# A three-stranded minibinder face on bacterial ribosomal protein bL17

## The covered surface

The surface that the binder covers is a mixed one, made of helices and the loops between them. The target is large ribosomal subunit protein bL17 from Bacteria, a component of the ribosome. The binder is a 94-residue minibinder. Structures and outcomes alike are computed: nothing is measured in a laboratory, and each effect is called from how a structure prediction model scores the interface.

Target sequence: MRHKHGYRKLNRTSSHRKALLKNLAIAIINEERIETTLPKAKTLRSYVEKLVTKARVGDFNAHRAIFQYLQDKEATKKLLNEIAPKFVGVNGGYTRVIKTRLRRGDASQMAFIEFVK

Starting binder sequence: DEEIEKKIQEVLDAIKKISESKDYESVKKDMEKVFEKVSEEFKDNKKAFELLKEAIEKLGLKNFSIGLGKDSKGNKVLFIHFKFPNGAFITFLQ

A model of the two together, with the target as the first chain:
């Protein structure tokens, strides 16, 4: 049975991963198109599309919850006021992931993630 | 006091006018004015903000909402939100 501080490792790893995902989400909201590794782009796609769906529904509490997730005023403003309104009436498919190049040094598969509108 | 009550009434009057309009751009413009006034005059005065919020709730409007949140640095963030009957919305935060 494992008692080797698994909770602490998971907690630190989870916090680091959460912060990375949040920063990537803020970046794509602000830039509307970013390049990252393919695995990060696929993970980010799922996360960002959930945010767009929540923003599109238009509840006050949902909009406040989006700010609680992002903790970034400018990114939240852009998501709520510029990005989400373009997708009213659309259920999913807000972003696309496009493979690009292999990164020099480690040959990681890179990809663009971008909003379709 | 009387100054705060007068400012609250001015905001309530503006909100009532907004709630009766169906023109998106007109509502957006008037919402911006209300947001600026509330942010400047109420956001940093907890007592005044709670009085304003209570007064807005007494209007019984289901399409207008106001609240506070915090950014990552702990600064207050004001939210206001309006929802049209057709599902369109306007949300301001700062």
């Amino acid at each position: 049975m494992r008692h080797k501080h698994g909770y602490r490792k998971l907690n630190r790893t989870s916090s680091h991963r959460k912060a990375l995902l949040k920063n990537l989400a803020i970046a794509i909201i602000n830039e509307e198109r970013i390049e990252t590794t393919l695995p990060k782009a696929k993970t980010l796609r799922s996360y960002v599309e959930k945010l767009v769906t929540k923003a599109r529904v238009g509840d006050f509490n949902a909009h406040r919850a989006i700010f609680q997730y992002l903790q970034d005023k400018e990114a939240t403003k852009k998501l709520l006021n510029e990005i989400a309104p373009k997708f009213v009436g659309v259920n999913g498919g807000y972003t696309r992931v496009i493979k690009t190049r292999l990164r020099r040094g480690d040959a990681s598969q890179m990809a663009f993630i971008e909003f379709v509108k | 006091d009387e100054e705060i009550e007068k400012k609250i009434q001015e905001v309530l009057d503006a909100i009532k006018k907004i709630s009766e309009s169906k023109d998106y751009e007109s509502v957006k413009k008037d919402m911006e004015k209300v947001f600026e006034k509330v942010s400047e005059e109420f956001k940093d005065n907890k007592k005044a903000f709670e009085l304003l919020k209570e007064a807005i709730e007494k209007l019984g409007l289901k399409n207008f909402s106001i609240g506070l949140g915090k950014d990552s640095k702990g600064n207050k963030v004001l939210f206001i939100h309006f929802k049209f009957p057709n599902g369109a919305f306007i949300t301001f935060l700062q």

On the target, Phe60 and Phe67 offer aromatic surface, with His63 and Arg64 between them in sequence. Nearby loop residues Gly58 and Asp59 add exposed backbone and a negative charge. Further along, Leu80 gives an apolar spot, while Lys73, Thr76 and Lys77 form a more polar, basic edge.

The starting binder meets this surface with three strands. On strand 1, Ser65 packs against target Phe60. On strand 2, Val77 and Phe79 cover the target's aromatic residues, His81 hydrogen-bonds to the backbone of Gly58, and Lys83 pairs with Asp59. On strand 3, Phe89 lies over Arg56, Gly58 and His63, Thr91 hydrogen-bonds to His63, and Leu93 reaches the basic edge. Each mutation below is made in the working design, meaning the best one so far.

## The end of strand 3

Trial 1 combines two mutations, lysine 16 to arginine on helix 1 and leucine 93 to valine on strand 3. The double mutant is a much poorer predicted binder, so the starting design remains the working design. Binder Lys16 has no lasting contact with the target, whereas Leu93 packs on target Phe67, Thr76 and Lys77. In the mutant, neither new side chain can be placed reliably. Valine is smaller than leucine and may cover this patch less well, but the two mutations are not separated, so neither can be blamed alone.

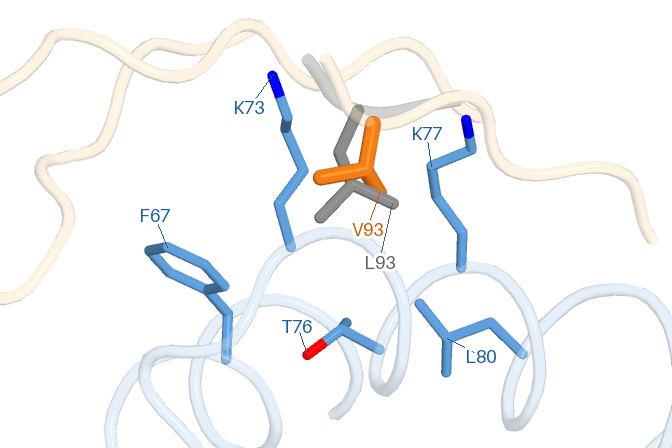
Close-up of leucine 93 to valine with target Phe67, Lys73, Thr76, Lys77 and Leu80; the old side chain is gray, the new one orange and the target's residues blue. These views use one predicted model apiece and draw its polar contacts as dashes; the text counts only contacts that most of the models share.

Trial 2 changes glutamine 94, the last binder residue, to asparagine. Predicted binding is improved, and the mutant becomes the working design. Gln94 only grazes target Lys73 and Lys77, and the shorter Asn94 grazes Lys73 alone. Elsewhere, the backbone of binder Leu68 gains a hydrogen bond to target Arg64. The direct contacts of residue 94 are too slight to explain the gain.

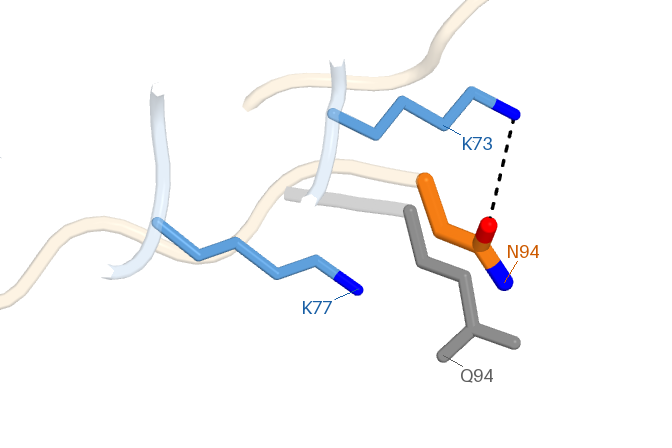
Close-up of glutamine 94 to asparagine, with target Lys73 and Lys77.

## Leucine 68 on strand 1

Trial 3 changes leucine 68 to asparagine. This mutant is expected to be a weaker binder, and the working design stays as it is. The backbone of Leu68 hydrogen-bonds to target Arg64, but Asn68 does no more than graze that arginine. Binder Asp71 also loses its packing on target Phe67. In partial exchange, Lys83 packs on Gly58 and the backbone of Thr91 hydrogen-bonds to Asn81 of the target. The polar side chain probably suits this position less well than the apolar one, and the new contacts do not make up for it.

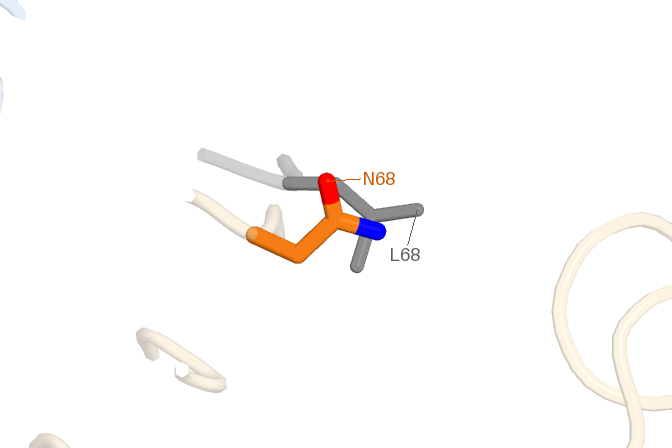
Close-up of leucine 68 to asparagine, where no target residue is close enough to be drawn.

## The middle of strand 2

Trial 4 changes histidine 81 to tryptophan. Computed binding goes down, and His81 is kept. In the working design, His81 packs on target Asp59 and Phe60. Trp81 keeps both contacts, adds packing on Gly58 and hydrogen-bonds to that glycine's backbone, while Thr91 gains a backbone hydrogen bond to target Asn81. On contacts alone the mutant looks richer, so they do not explain the loss.

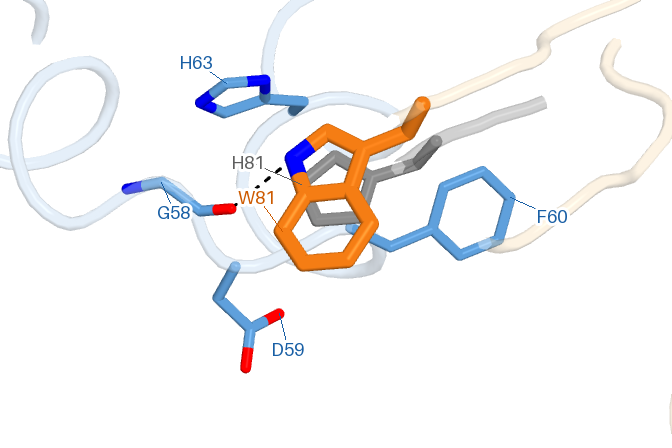
Close-up of histidine 81 to tryptophan, with target Gly58, Asp59, Phe60 and His63.

Trial 5 changes phenylalanine 79 to tyrosine. The mutant is predicted to bind far more weakly and is set aside. Phe79 packs on target Phe60, Arg64 and Phe67, at the center of the aromatic patch. The model gives no dependable placement for Tyr79. The two side chains differ only by a hydroxyl group, which suggests that added polarity is poorly tolerated here.

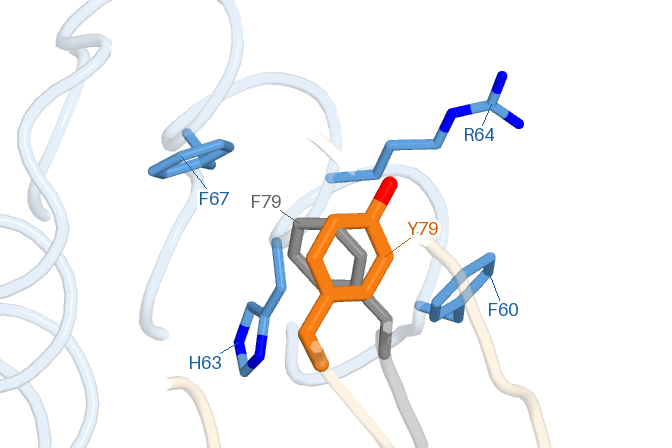
Close-up of phenylalanine 79 to tyrosine, with target Phe60, His63, Arg64 and Phe67.

Trial 6 changes the same phenylalanine 79 to glutamate. Again predicted binding is greatly reduced, and Phe79 stays in the working design. The packing on Phe60, Arg64 and Phe67 gives way to an arrangement that the model cannot settle. Although target Arg64 could in principle attract a negative charge, a charged side chain is likely to be a poor replacement for apolar contact with two phenylalanines.

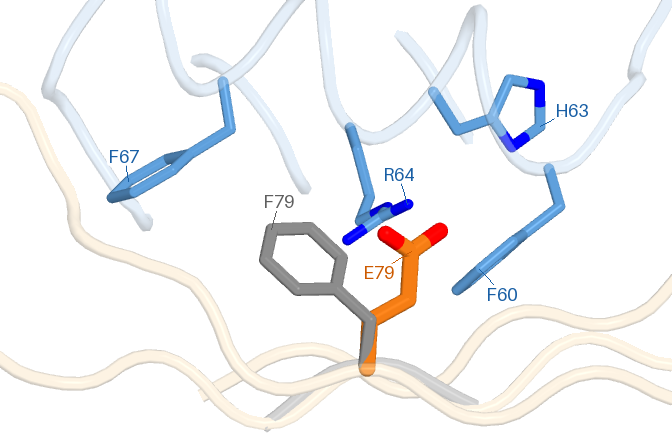
Close-up of phenylalanine 79 to glutamate, laid onto the earlier design's pose, with target Phe60, His63, Arg64 and Phe67.

## Threonine 91 and phenylalanine 89 on strand 3

Trial 7 changes threonine 91 to glycine. It yields a much weaker expected binder, so Thr91 remains. This threonine hydrogen-bonds to target His63 and packs on target Leu80. Glycine has no side chain with which to do either, which plausibly accounts for the loss; the mutant's placement is itself uncertain.

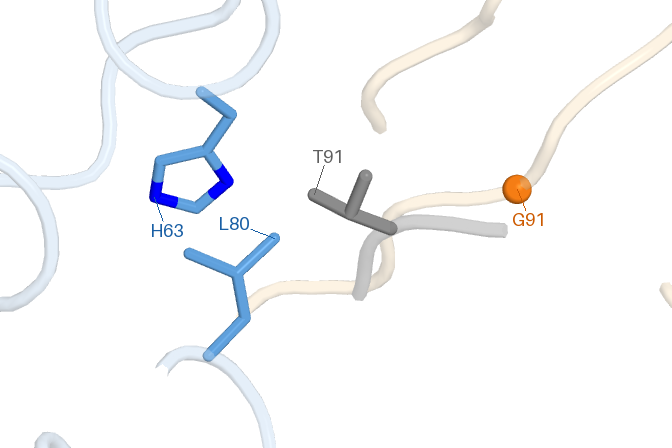
Close-up of threonine 91 to glycine, laid onto the earlier design's pose, with target His63 and Leu80.

Trial 8 pairs aspartate 71 to phenylalanine on strand 1 with phenylalanine 89 to tyrosine on strand 3. Together they make a far poorer predicted binder, and neither is carried forward. Asp71 packs on target Phe67, and Phe89 packs on target Arg56 and His63. Neither replacement has a trustworthy position in the model. The first mutation removes a charge and the second adds a hydroxyl, but this trial cannot tell which one does the harm.

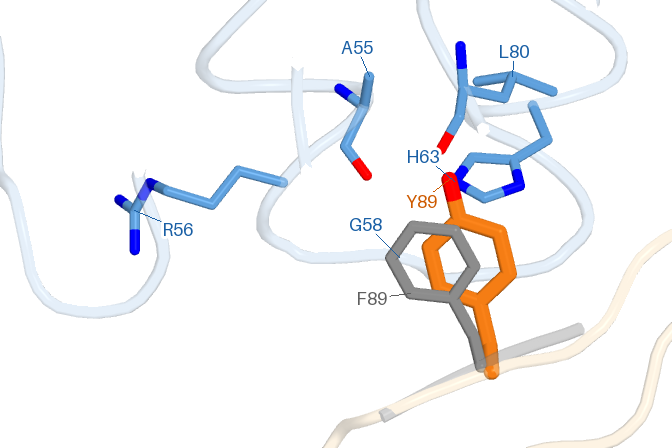
Close-up of phenylalanine 89 to tyrosine, laid onto the earlier design's pose, with target Ala55, Arg56, Gly58, His63 and Leu80.

## Strand 1 between serine 65 and aspartate 71

Trial 9 changes aspartate 71 to asparagine on its own. Computed binding goes down sharply, and the working design keeps Asp71. Its packing on target Phe67 is replaced by an unsettled pose. Asparagine is close to aspartate in size but lacks the negative charge, so the charge may matter here, though contact with a phenylalanine does not show why.

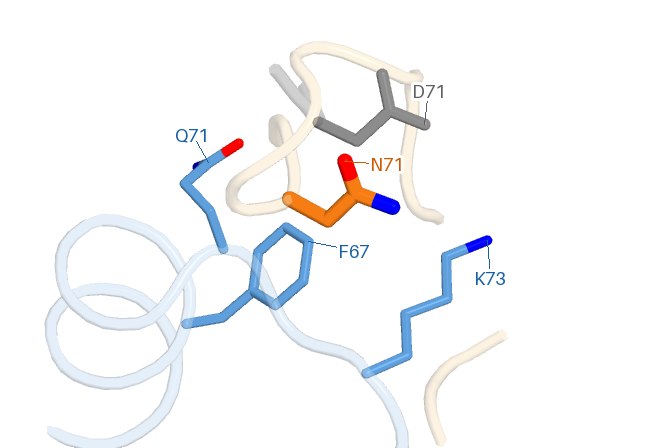
Close-up of aspartate 71 to asparagine, laid onto the earlier design's pose, with target Phe67, Gln71 and Lys73.

Trial 10 changes isoleucine 66 to lysine. The result is a far weaker expected binder, and the mutation is dropped. Both Ile66 and Lys66 come only marginally close to target Phe60. Binder Ser72 gains a backbone-to-backbone hydrogen bond with target Gln71, while Asp71 loses its packing on Phe67. These modest shifts do not explain so large a drop.

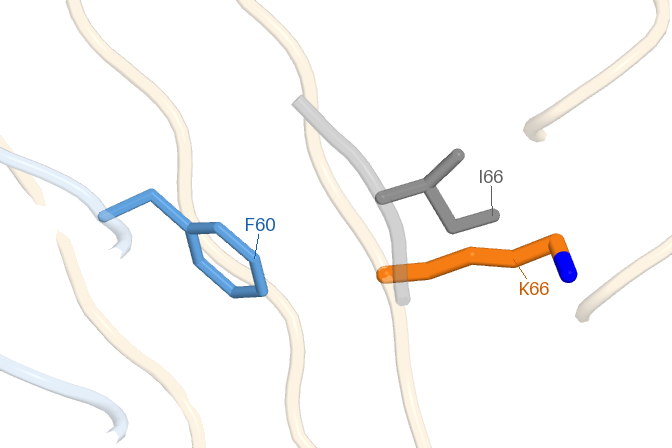
Close-up of isoleucine 66 to lysine, with target Phe60.

Trial 11 changes serine 65 to alanine. Predicted binding is essentially unchanged, and the working design stays in place. Ser65 packs on target Phe60, and so does Ala65. The serine hydroxyl makes no hydrogen bond to the target, so its removal probably costs little.

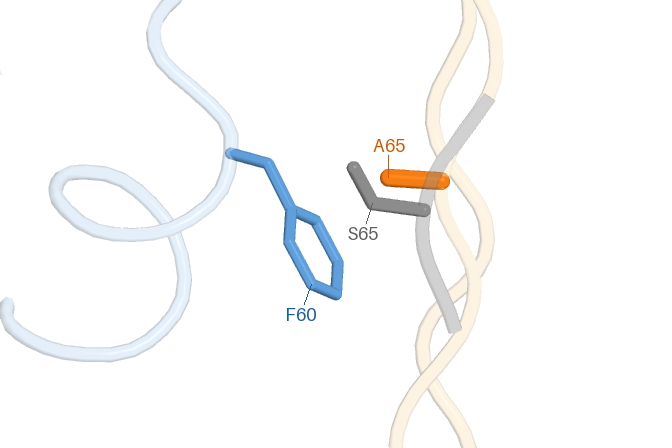
Close-up of serine 65 to alanine, with target Phe60.

Trial 12 returns to leucine 68, this time changing it to lysine. The mutant is predicted to bind much more weakly, and Leu68 is retained. The backbone hydrogen bond to target Arg64 is no longer dependable, because the mutant has no settled pose. Lysine is polar, as asparagine is, and its positive charge may also be unwelcome near an arginine.

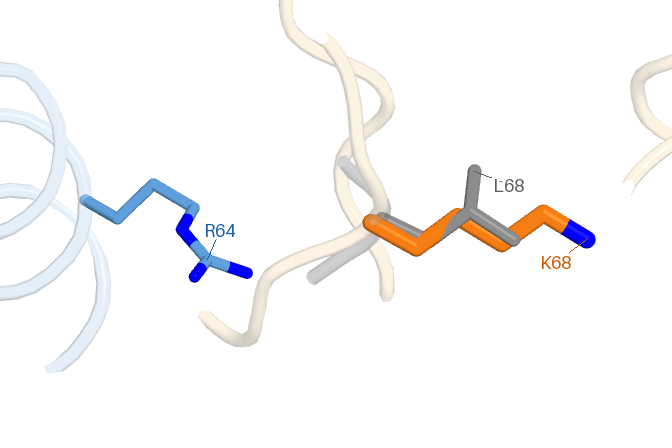
Close-up of leucine 68 to lysine, laid onto the earlier design's pose, with target Arg64.

## Position 89 on its own

Trial 13 changes phenylalanine 89 to glutamate. It is a much poorer predicted binder, and Phe89 is kept. The phenylalanine's packing on target Arg56 and His63 is not replaced by any reliable contact. Losing the aromatic ring probably outweighs whatever a negative charge could offer the basic arginine.

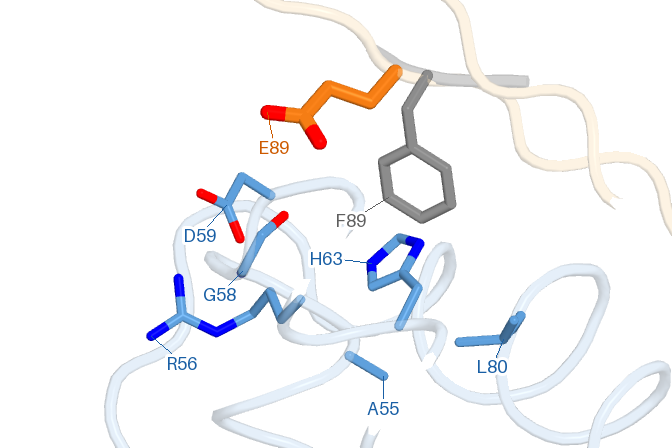
Close-up of phenylalanine 89 to glutamate, with target Ala55, Arg56, Gly58, Asp59, His63 and Leu80.

Trial 14 changes phenylalanine 89 to tyrosine, now without a partner mutation. The mutant is expected to be a stronger binder and becomes the working design. Tyr89 still packs on Arg56 and His63, extends to Ala55, Gly58 and Leu80, and hydrogen-bonds to the backbone of Ala55 and Leu80. Tyrosine keeps the aromatic ring and adds a polar group, which likely suits a spot with both side chains and open backbone. The earlier failure alongside phenylalanine 71 therefore does not come from tyrosine 89 alone.

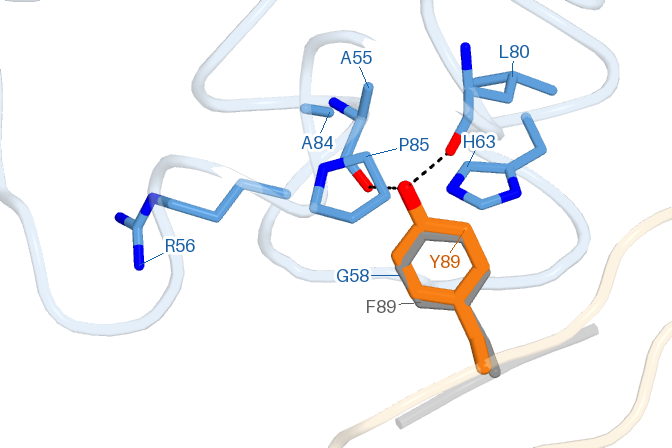
Close-up of phenylalanine 89 to tyrosine, with target Ala55, Arg56, Gly58, His63, Leu80, Ala84 and Pro85.

## Positions 67 and 79 together

Trial 15 combines glycine 67 to tyrosine on strand 1 with phenylalanine 79 to methionine on strand 2. The pair is predicted to bind more tightly, and both mutations enter the working design. Gly67 merely skims target Phe60 and Arg64, whereas Tyr67 packs on Phe60, Arg64 and Phe67 and hydrogen-bonds to Gln68. Met79 keeps contact with Phe60 and Arg64, gives up Phe67 and picks up His63. Binder His81 also packs on His63, and Ser72 pairs backbone to backbone with Gln71. The costs are the Leu68 backbone bond to Arg64, the Asp71 contact with Phe67, and Tyr89's bond to the Ala55 backbone. The new aromatic side chain may take over the coverage of Phe67, but the gain belongs to the pair.

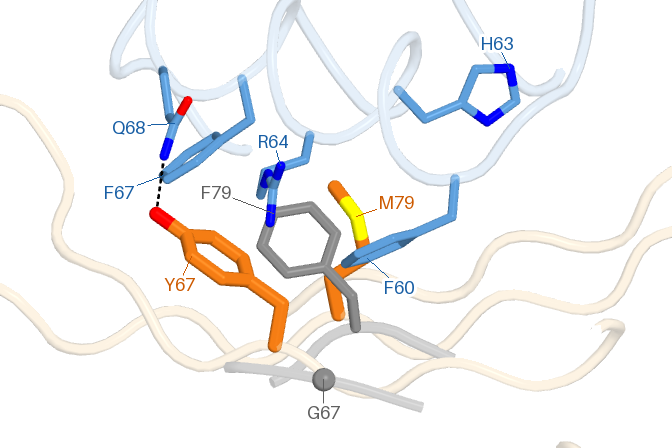
Close-up of phenylalanine 79 to methionine and glycine 67 to tyrosine, with target Phe60, His63, Arg64, Phe67 and Gln68.

Trial 16 changes methionine 79 to glutamate. Predicted binding falls steeply, and Met79 stays. Methionine packs on target Phe60, His63 and Arg64; glutamate has only faint contact with those residues and Phe67. As with the earlier glutamate at this position, charge appears to be a poor substitute for an apolar side chain.

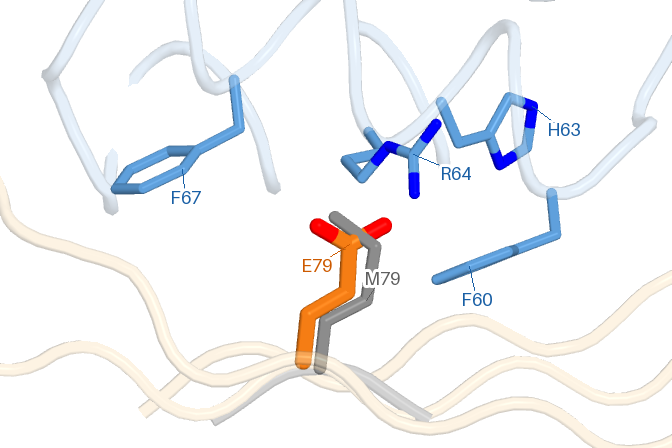
Close-up of methionine 79 to glutamate, with target Phe60, His63, Arg64 and Phe67.

Trial 17 changes tyrosine 67 to lysine and methionine 79 to phenylalanine. This double mutant is a far weaker predicted binder, and the working design is left unchanged. Tyr67's packing and its hydrogen bond to Gln68 are lost, as is Met79's packing, with no firm pose in their place. Lysine brings a positive charge close to target Arg64 in place of an aromatic ring, a likely handicap, but the two effects are not isolated.

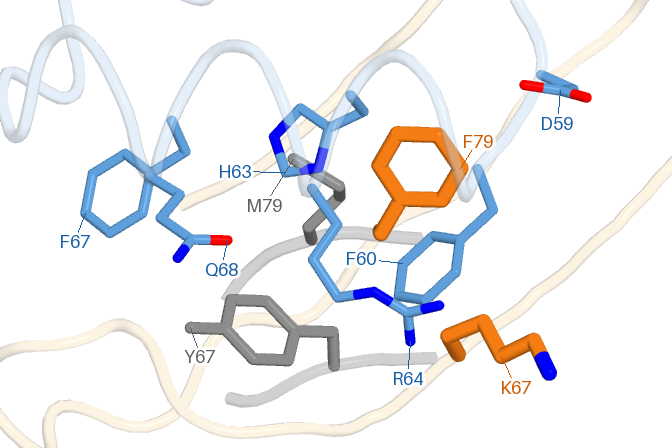
Close-up of methionine 79 to phenylalanine and tyrosine 67 to lysine, with target Asp59, Phe60, His63, Arg64, Phe67 and Gln68.

## The final interface

The best design overall is the one from trial 15, which carries tyrosine 67, methionine 79, tyrosine 89 and asparagine 94. It is expected to be a much stronger binder than the starting design, and its modelled interface is confident.

Final binder sequence: DEEIEKKIQEVLDAIKKISESKDYESVKKDMEKVFEKVSEEFKDNKKAFELLKEAIEKLGLKNFSIYLGKDSKGNKVLMIHFKFPNGAYITFLN

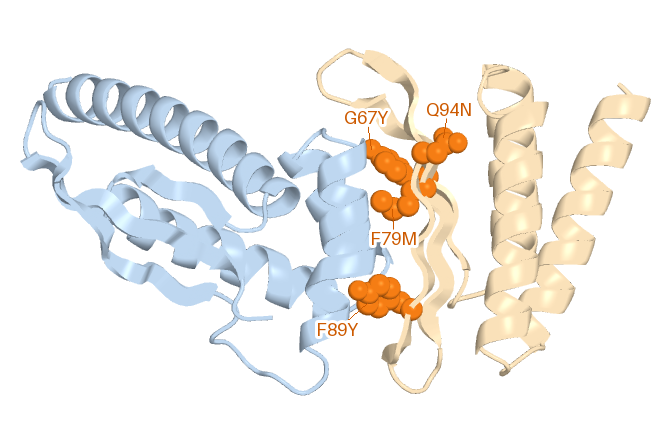
The whole final complex, with the target in pale blue, the binder in pale orange and the side chains that differ from the start as orange spheres.

## What this target wants from a binder

The predictions favor an apolar side chain at binder position 79, against target Phe60, His63 and Arg64. Phenylalanine serves in the early designs and methionine in the final one, while tyrosine and glutamate both fare badly. Beside it, tyrosine at position 67 adds aromatic cover and a hydrogen bond to Gln68, although its benefit is seen only together with methionine 79.

At position 89, an aromatic side chain with a hydroxyl is favored: in the final model, tyrosine packs on Gly58 and His63 and bonds to the Leu80 backbone. Glutamate is best avoided there. Position 91 needs a side chain that can both hydrogen-bond to His63 and touch Leu80, as threonine does.

On strand 1, leucine 68 is preferred to asparagine or lysine, and isoleucine 66 to lysine. Aspartate 71 is also worth keeping, though the reason is unclear, while position 65 accepts serine or alanine equally. Histidine 81 outperforms tryptophan despite the latter's extra contacts, a reminder that more contact does not always mean stronger predicted binding.

Leucine 93 covers Lys73, Thr76 and Lys77 and is best left alone, with the caution that valine is tried only alongside another mutation. Valine 77 on Phe67 and lysine 83 near Asp59 also belong to the final interface, but neither is tested by mutation.